User: A tyrosine on a strand of the target, poly [ADP-ribose] polymerase, stands out for meeting both a helix and a loop of this 92-residue minibinder.

Target: MDAKNGHEGNEKQLFHGTEASSIPHLNSNGFNRSYAGKNATHYGKGTYFAVDASYSADDTYSRPDADGKKYMYYVRVLTGNYTMGNQSLIVPPPRNPQNPTDLYDTVTDHEKRPSLFVVFYDNQAYPEYLITFRR

Starting binder: MKKKIDIKVKDVNGQPQLEFRLSNDEGEFSEEEADEYTVKLIEIIAKAAHKAGVPFHLEIDDRNGEINVIVSAKNREFLEELAEILEEEFSQ

How do they fit together?

Expert: The complexes are models, and every binding outcome is a prediction drawn from them. That tyrosine is the target's Tyr129. The binder's first helix covers a largely hydrophobic patch beside it, while its third strand pairs with the target's backbone at Thr132. Replacements are always in the binder, and the residues they touch are the target's. Each trial is compared with the working design, the best so far.

User: What about aspartate 61 to tyrosine with arginine 63 to glutamine?

Expert: Both original residues touch Arg134, and position 63 also meets Arg135. Predicted binding is essentially unchanged. The tyrosine keeps its contact while the glutamine disengages, so relief from charge repulsion may offset lost packing.

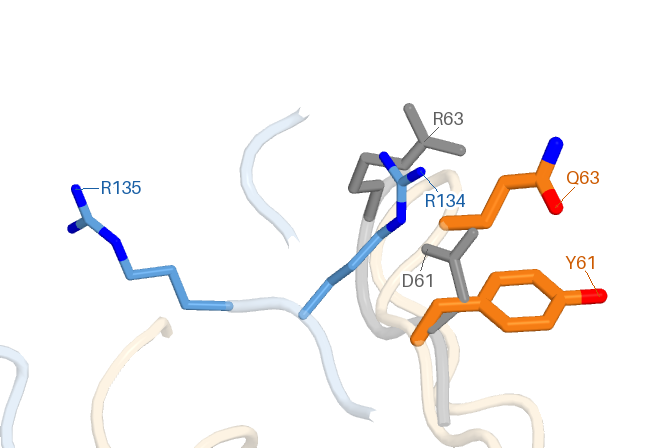
Aspartate 61 to tyrosine and arginine 63 to glutamine, with old side chains gray, new ones orange, and target Arg134 and Arg135 blue. Each close-up shows one of several predicted models, with close polar atoms joined by dashes; a bond that most other predictions lack is treated as absent in the text.

User: And threonine 38 to leucine with leucine 58 to arginine?

Expert: The helix threonine rests on Phe133; the strand leucine touches Ile131 and pairs with Thr132. This is predicted to diminish binding sharply. No reliable arrangement emerges, so contacts cannot explain why.

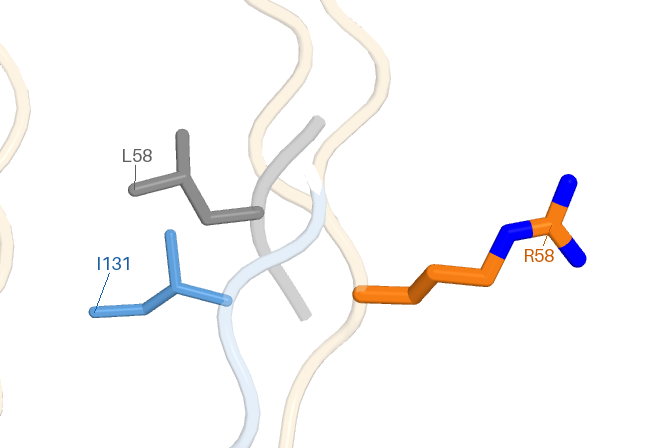
Leucine 58 to arginine near target Ile131, overlaid on the earlier pose.

User: Alanine 46 to leucine with arginine 63 to lysine?

Expert: The helix alanine touches Tyr74; the loop arginine, Arg134 and Arg135. The pair is predicted to diminish binding greatly. The leucine adds Phe15, Tyr129 and Ile131, but the lysine disengages and binder Ile42, Glu43 and Ile60 lose contacts, suggesting the leucine displaces its neighbors.

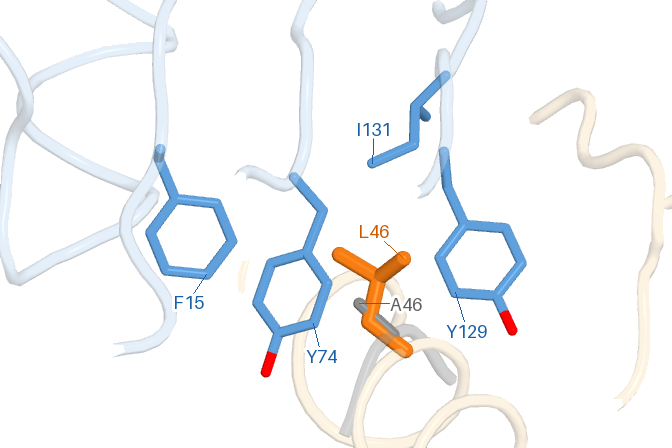
Alanine 46 to leucine among target Phe15, Tyr74, Tyr129 and Ile131.

User: Alanine 46 to isoleucine with leucine 58 to glutamine?

Expert: The originals touch Tyr74 and Ile131, respectively. This trial is predicted to diminish binding. The isoleucine reaches further, but neighboring helix contacts disappear, and the glutamine leaves Ile131 while hydrogen-bonding to Thr132. Either could be responsible.

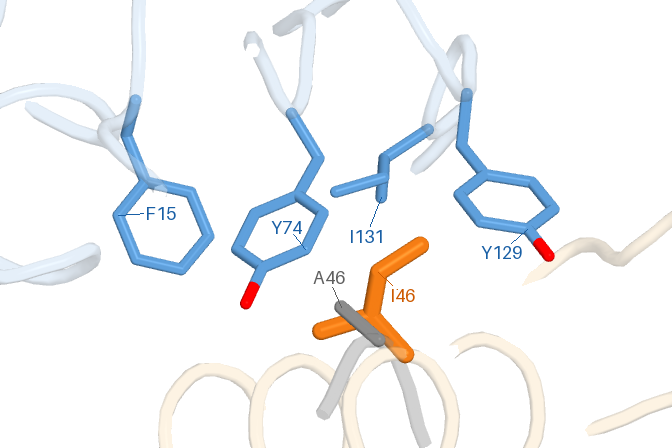
Alanine 46 to isoleucine among target Phe15, Tyr74, Tyr129 and Ile131.

User: Alanine 46 to tyrosine with aspartate 62 to alanine?

Expert: The alanine meets Tyr74, and the loop aspartate meets Arg135. Replacing them is predicted to diminish binding severely. The binder's placement becomes too uncertain to show a cause.

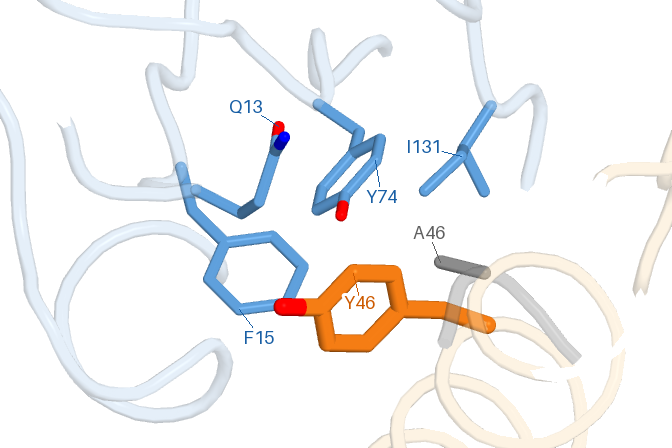
Alanine 46 to tyrosine near target Gln13, Phe15, Tyr74 and Ile131.

User: How about alanine 49 to methionine with leucine 58 to isoleucine?

Expert: The alanine's backbone hydrogen-bonds to Tyr129, and the leucine lies against Ile131. Predicted binding holds steady. The isoleucine preserves the strand contacts, perhaps enough to tolerate the methionine only grazing Tyr129 and binder Val54 losing its bond there.

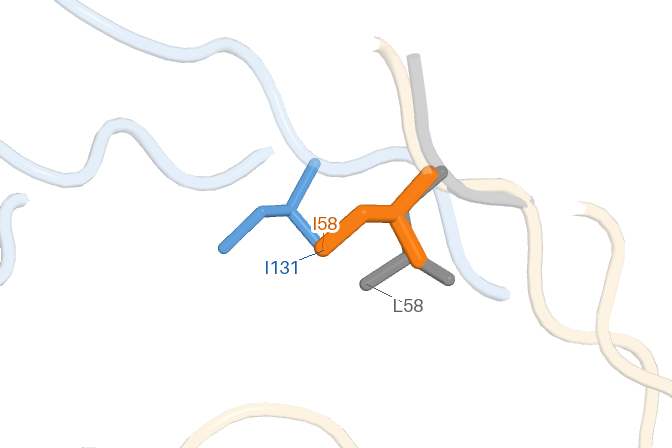
Leucine 58 to isoleucine beside target Ile131.

User: Leucine 58 to arginine alone?

Expert: The leucine touches Ile131 and pairs with Thr132. This replacement by itself is predicted to diminish binding sharply. No dependable pose remains; a long, positive side chain may fit poorly here.

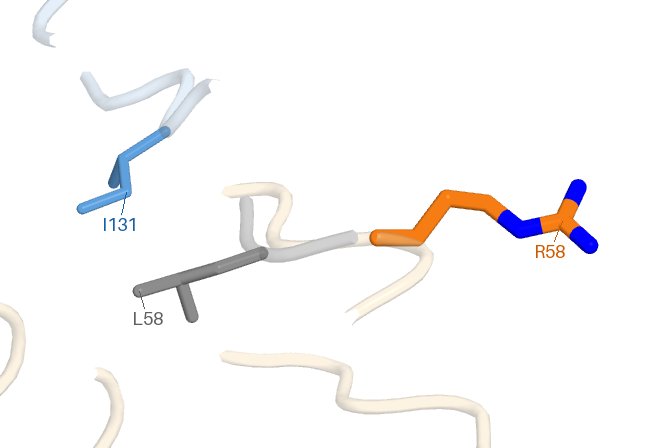
Leucine 58 to arginine beside target Ile131.

User: Isoleucine 60 to phenylalanine with aspartate 62 to glutamate?

Expert: The isoleucine touches Phe133 and pairs with Thr132 and Arg134; the aspartate meets Arg135. The combination is predicted to diminish binding greatly. The phenylalanine retains Phe133, but backbone bonds from binder positions 58 and 60 vanish, and the glutamate only brushes the arginines. The ring may pry the strands apart.

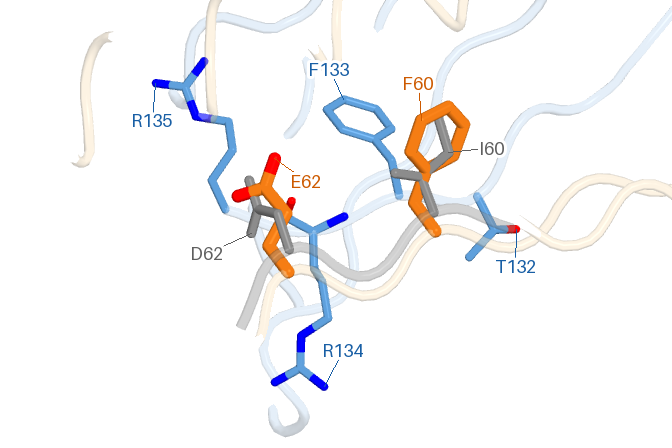
Isoleucine 60 to phenylalanine and aspartate 62 to glutamate along target Thr132 through Arg135.

User: Phenylalanine 56 to tyrosine with arginine 63 to histidine?

Expert: The loop phenylalanine leans on Tyr129; the arginine, on Arg134 and Arg135. These replacements are predicted to diminish binding. The tyrosine keeps its partner and the histidine disengages, leaving the cause unclear, since glutamine disengaged without apparent cost.

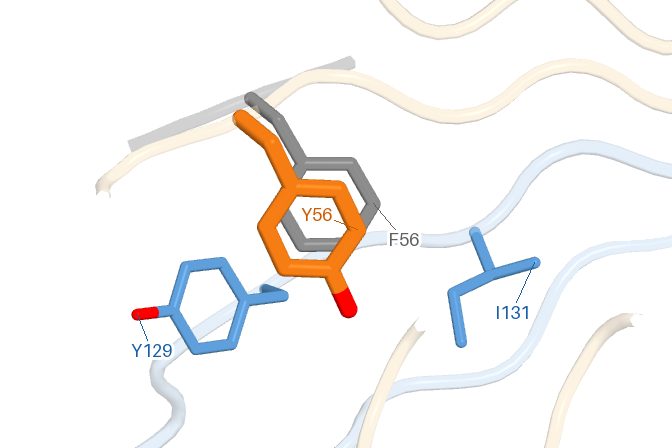
Phenylalanine 56 to tyrosine near target Tyr129 and Ile131.

User: Arginine 63 to lysine with glutamate 77 to lysine?

Expert: The arginine meets Arg134 and Arg135; the glutamate, on the second helix, has no lasting contact. Predicted binding barely moves. Neither lysine engages, and binder His50 loses its bond to Glu128. This points toward leucine at 46 as the earlier problem.

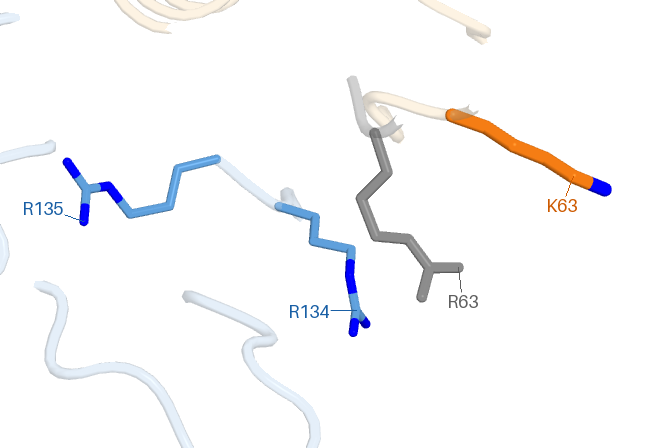
Arginine 63 to lysine near target Arg134 and Arg135.

User: What about phenylalanine 56 to valine with leucine 58 to aspartate?

Expert: The originals touch Tyr129 and Ile131, respectively. The pair is predicted to boost binding, and both enter the working design. Those contacts persist, binder Glu59 reaches Thr132, and binder Asp62 gains a backbone bond with Arg134. Longer strand pairing may explain the gain, though neither replacement is isolated.

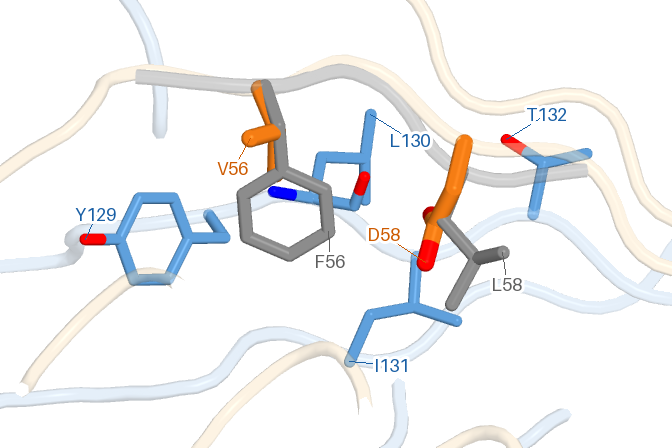
Phenylalanine 56 to valine and leucine 58 to aspartate along target Tyr129 through Thr132.

User: Glutamate 31 to aspartate?

Expert: This helix glutamate forms a salt bridge with Arg135. Predicted binding stays level. The shorter aspartate hardly reaches Arg135, suggesting the bridge is dispensable.

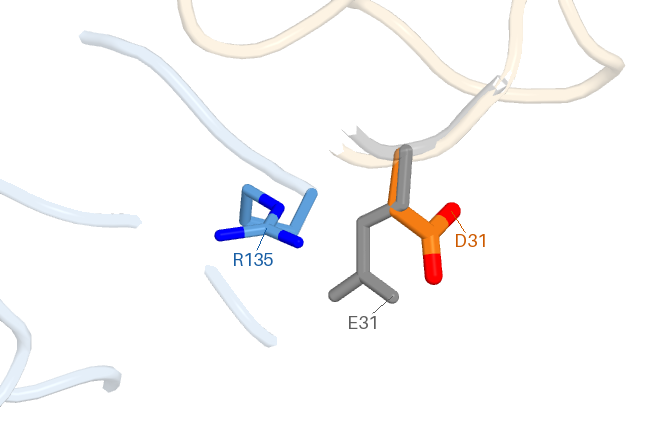
Glutamate 31 to aspartate near target Arg135.

User: Aspartate 62 to alanine alone?

Expert: The aspartate touches Arg135 and pairs with Arg134. Alanine is predicted to boost binding and joins the working design. Only the backbone bond remains, so contacts offer no clear explanation. The result implicates tyrosine at 46 in the earlier pairing, although the background differs.

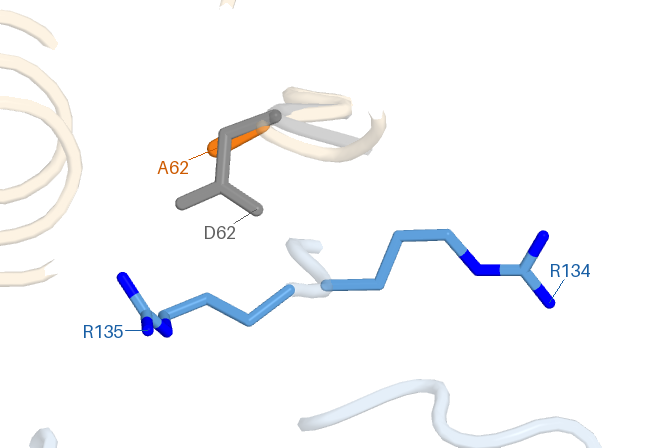
Aspartate 62 to alanine beside target Arg134 and Arg135.

User: Alanine 46 to methionine with valine 54 to phenylalanine?

Expert: The alanine touches Tyr74, and the loop valine's backbone bonds to Tyr129. This trial is predicted to diminish binding. The methionine spreads across the hydrophobic patch, but the phenylalanine loses the loop's bond, which may outweigh the added packing.

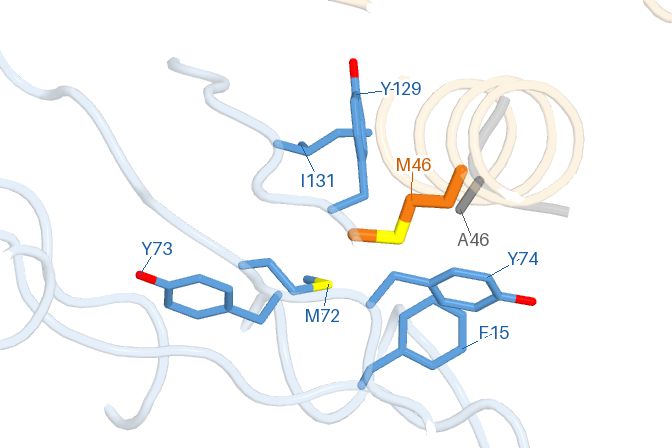
Alanine 46 to methionine among target Phe15, Met72, Tyr74 and Ile131.

User: Threonine 38 to phenylalanine with alanine 46 to leucine?

Expert: The originals rest on Phe133 and Tyr74, respectively. Changing both is predicted to diminish binding. Each new side chain gains partners, but binder Val39 loses Ala53 and binder Ile42 loses Met72 and Ile131, possibly because the helix shifts.

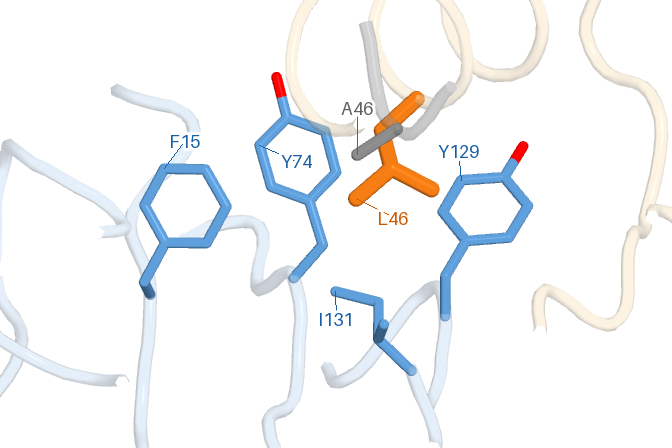
Alanine 46 to leucine near target Phe15, Tyr74, Tyr129 and Ile131.

User: And glutamate 43 to tyrosine with aspartate 61 to methionine?

Expert: The helix glutamate touches Phe15 and bonds to Ala53 near the like-charged Asp52; the aspartate meets Arg134. The pair is predicted to diminish binding greatly. Both positions keep their partners, and the tyrosine even bonds to Asp52. Binder Ile42 and Arg63 lose contacts, but these hardly explain so large a drop.

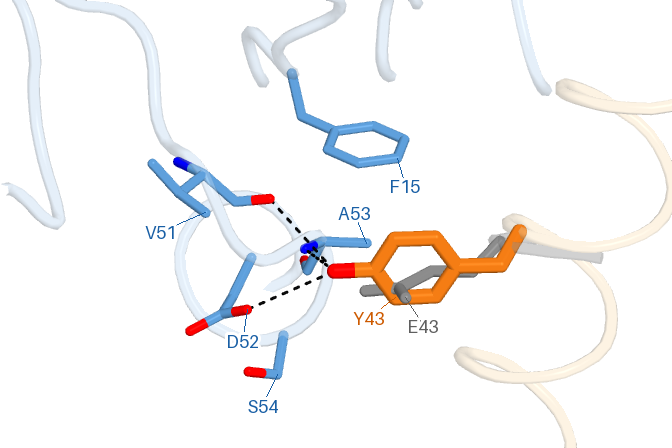
Glutamate 43 to tyrosine near target Phe15, Asp52 and Ala53.

User: Isoleucine 42 to lysine?

Expert: This helix isoleucine nestles among Phe15, Ala53, Met72, Ile131 and Phe133. Lysine is predicted to diminish binding severely. The binder has no trustworthy placement, probably because burying a charge there is costly.

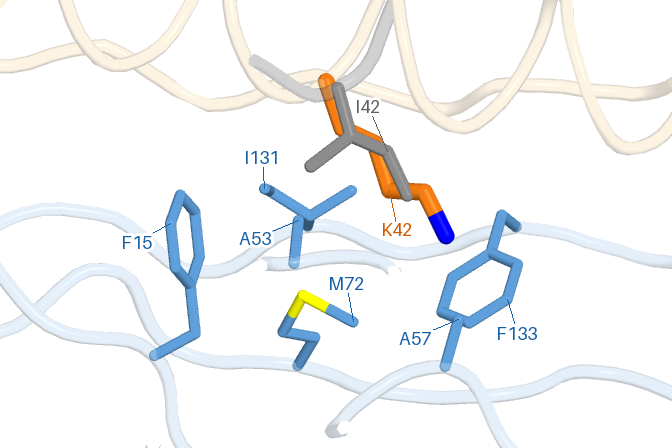
Isoleucine 42 to lysine among target Phe15, Met72, Ile131 and Phe133.

User: Alanine 34 to valine with valine 39 to aspartate?

Expert: On the helix, the alanine has no stable partner and the valine touches Ala53 and Ser54. Predicted binding is about the same. The new valine grazes Arg135 and the aspartate forms a salt bridge with it, perhaps balancing lost packing on Ala53 and Phe133.

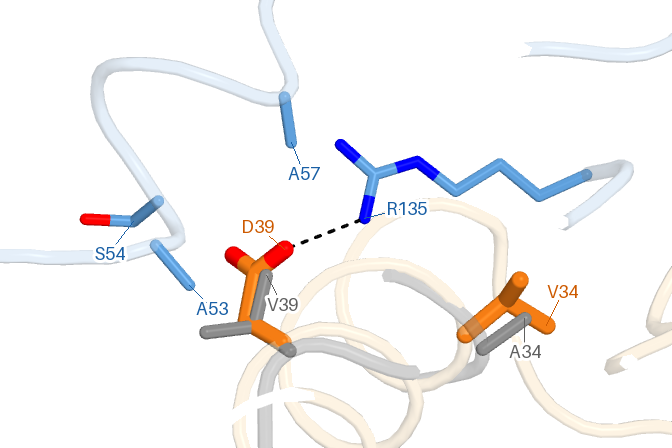
Alanine 34 to valine and valine 39 to aspartate near target Ala53, Ser54 and Arg135.

User: Alanine 46 to phenylalanine with valine 54 to alanine?

Expert: The alanine touches Tyr74, and the valine's backbone bonds to Tyr129. Together the replacements are predicted to boost binding, and both are kept. The ring contacts Phe15, Met72, Tyr73, Tyr74, Tyr129, Leu130 and Ile131, while the new alanine preserves the loop's bond. A flat, nonpolar ring plausibly suits this patch, though the smaller loop residue may also contribute.

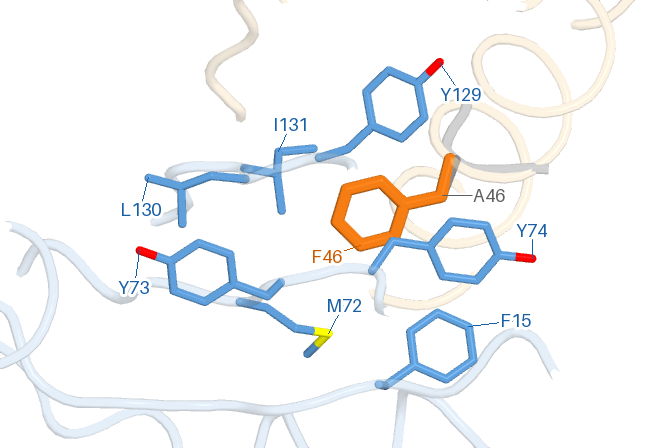
Alanine 46 to phenylalanine among target Phe15, Met72, Tyr74, Tyr129 and Ile131.

User: Which design comes out best, and what does this target want?

Expert: The best is this working design: MKKKIDIKVKDVNGQPQLEFRLSNDEGEFSEEEADEYTVKLIEIIFKAAHKAGAPVHDEIDARNGEINVIVSAKNREFLEELAEILEEEFSQ

It carries binder Phe46, Ala54, Val56, Asp58 and Ala62, which together are predicted to boost binding greatly over the start.

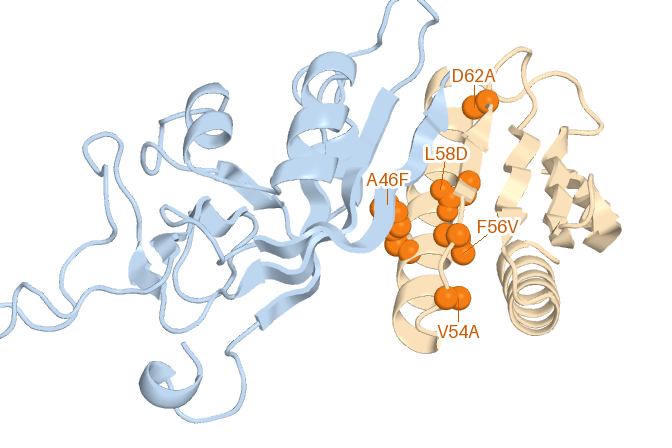
The final complex, with target pale blue, binder pale orange and changed side chains as orange spheres.

The predictions favor a helix with nonpolar side chains over the target's Phe15, Met72, Tyr74 and Ile131: isoleucine at binder position 42, and phenylalanine at 46 accompanied by alanine at 54. They also favor unbroken backbone pairing with the target's Thr132 and Arg134, using binder Ile60, a small Ala62, and Asp58 together with Val56. Salt bridges to the target's Arg135 seem to matter less.

They disfavor lysine at binder position 42 and arginine at 58. On evidence from paired replacements only, they also caution against aromatic rings at 43 and 60, and against leucine, isoleucine, methionine or tyrosine at 46, where extra contacts alone are no guarantee of better predicted binding.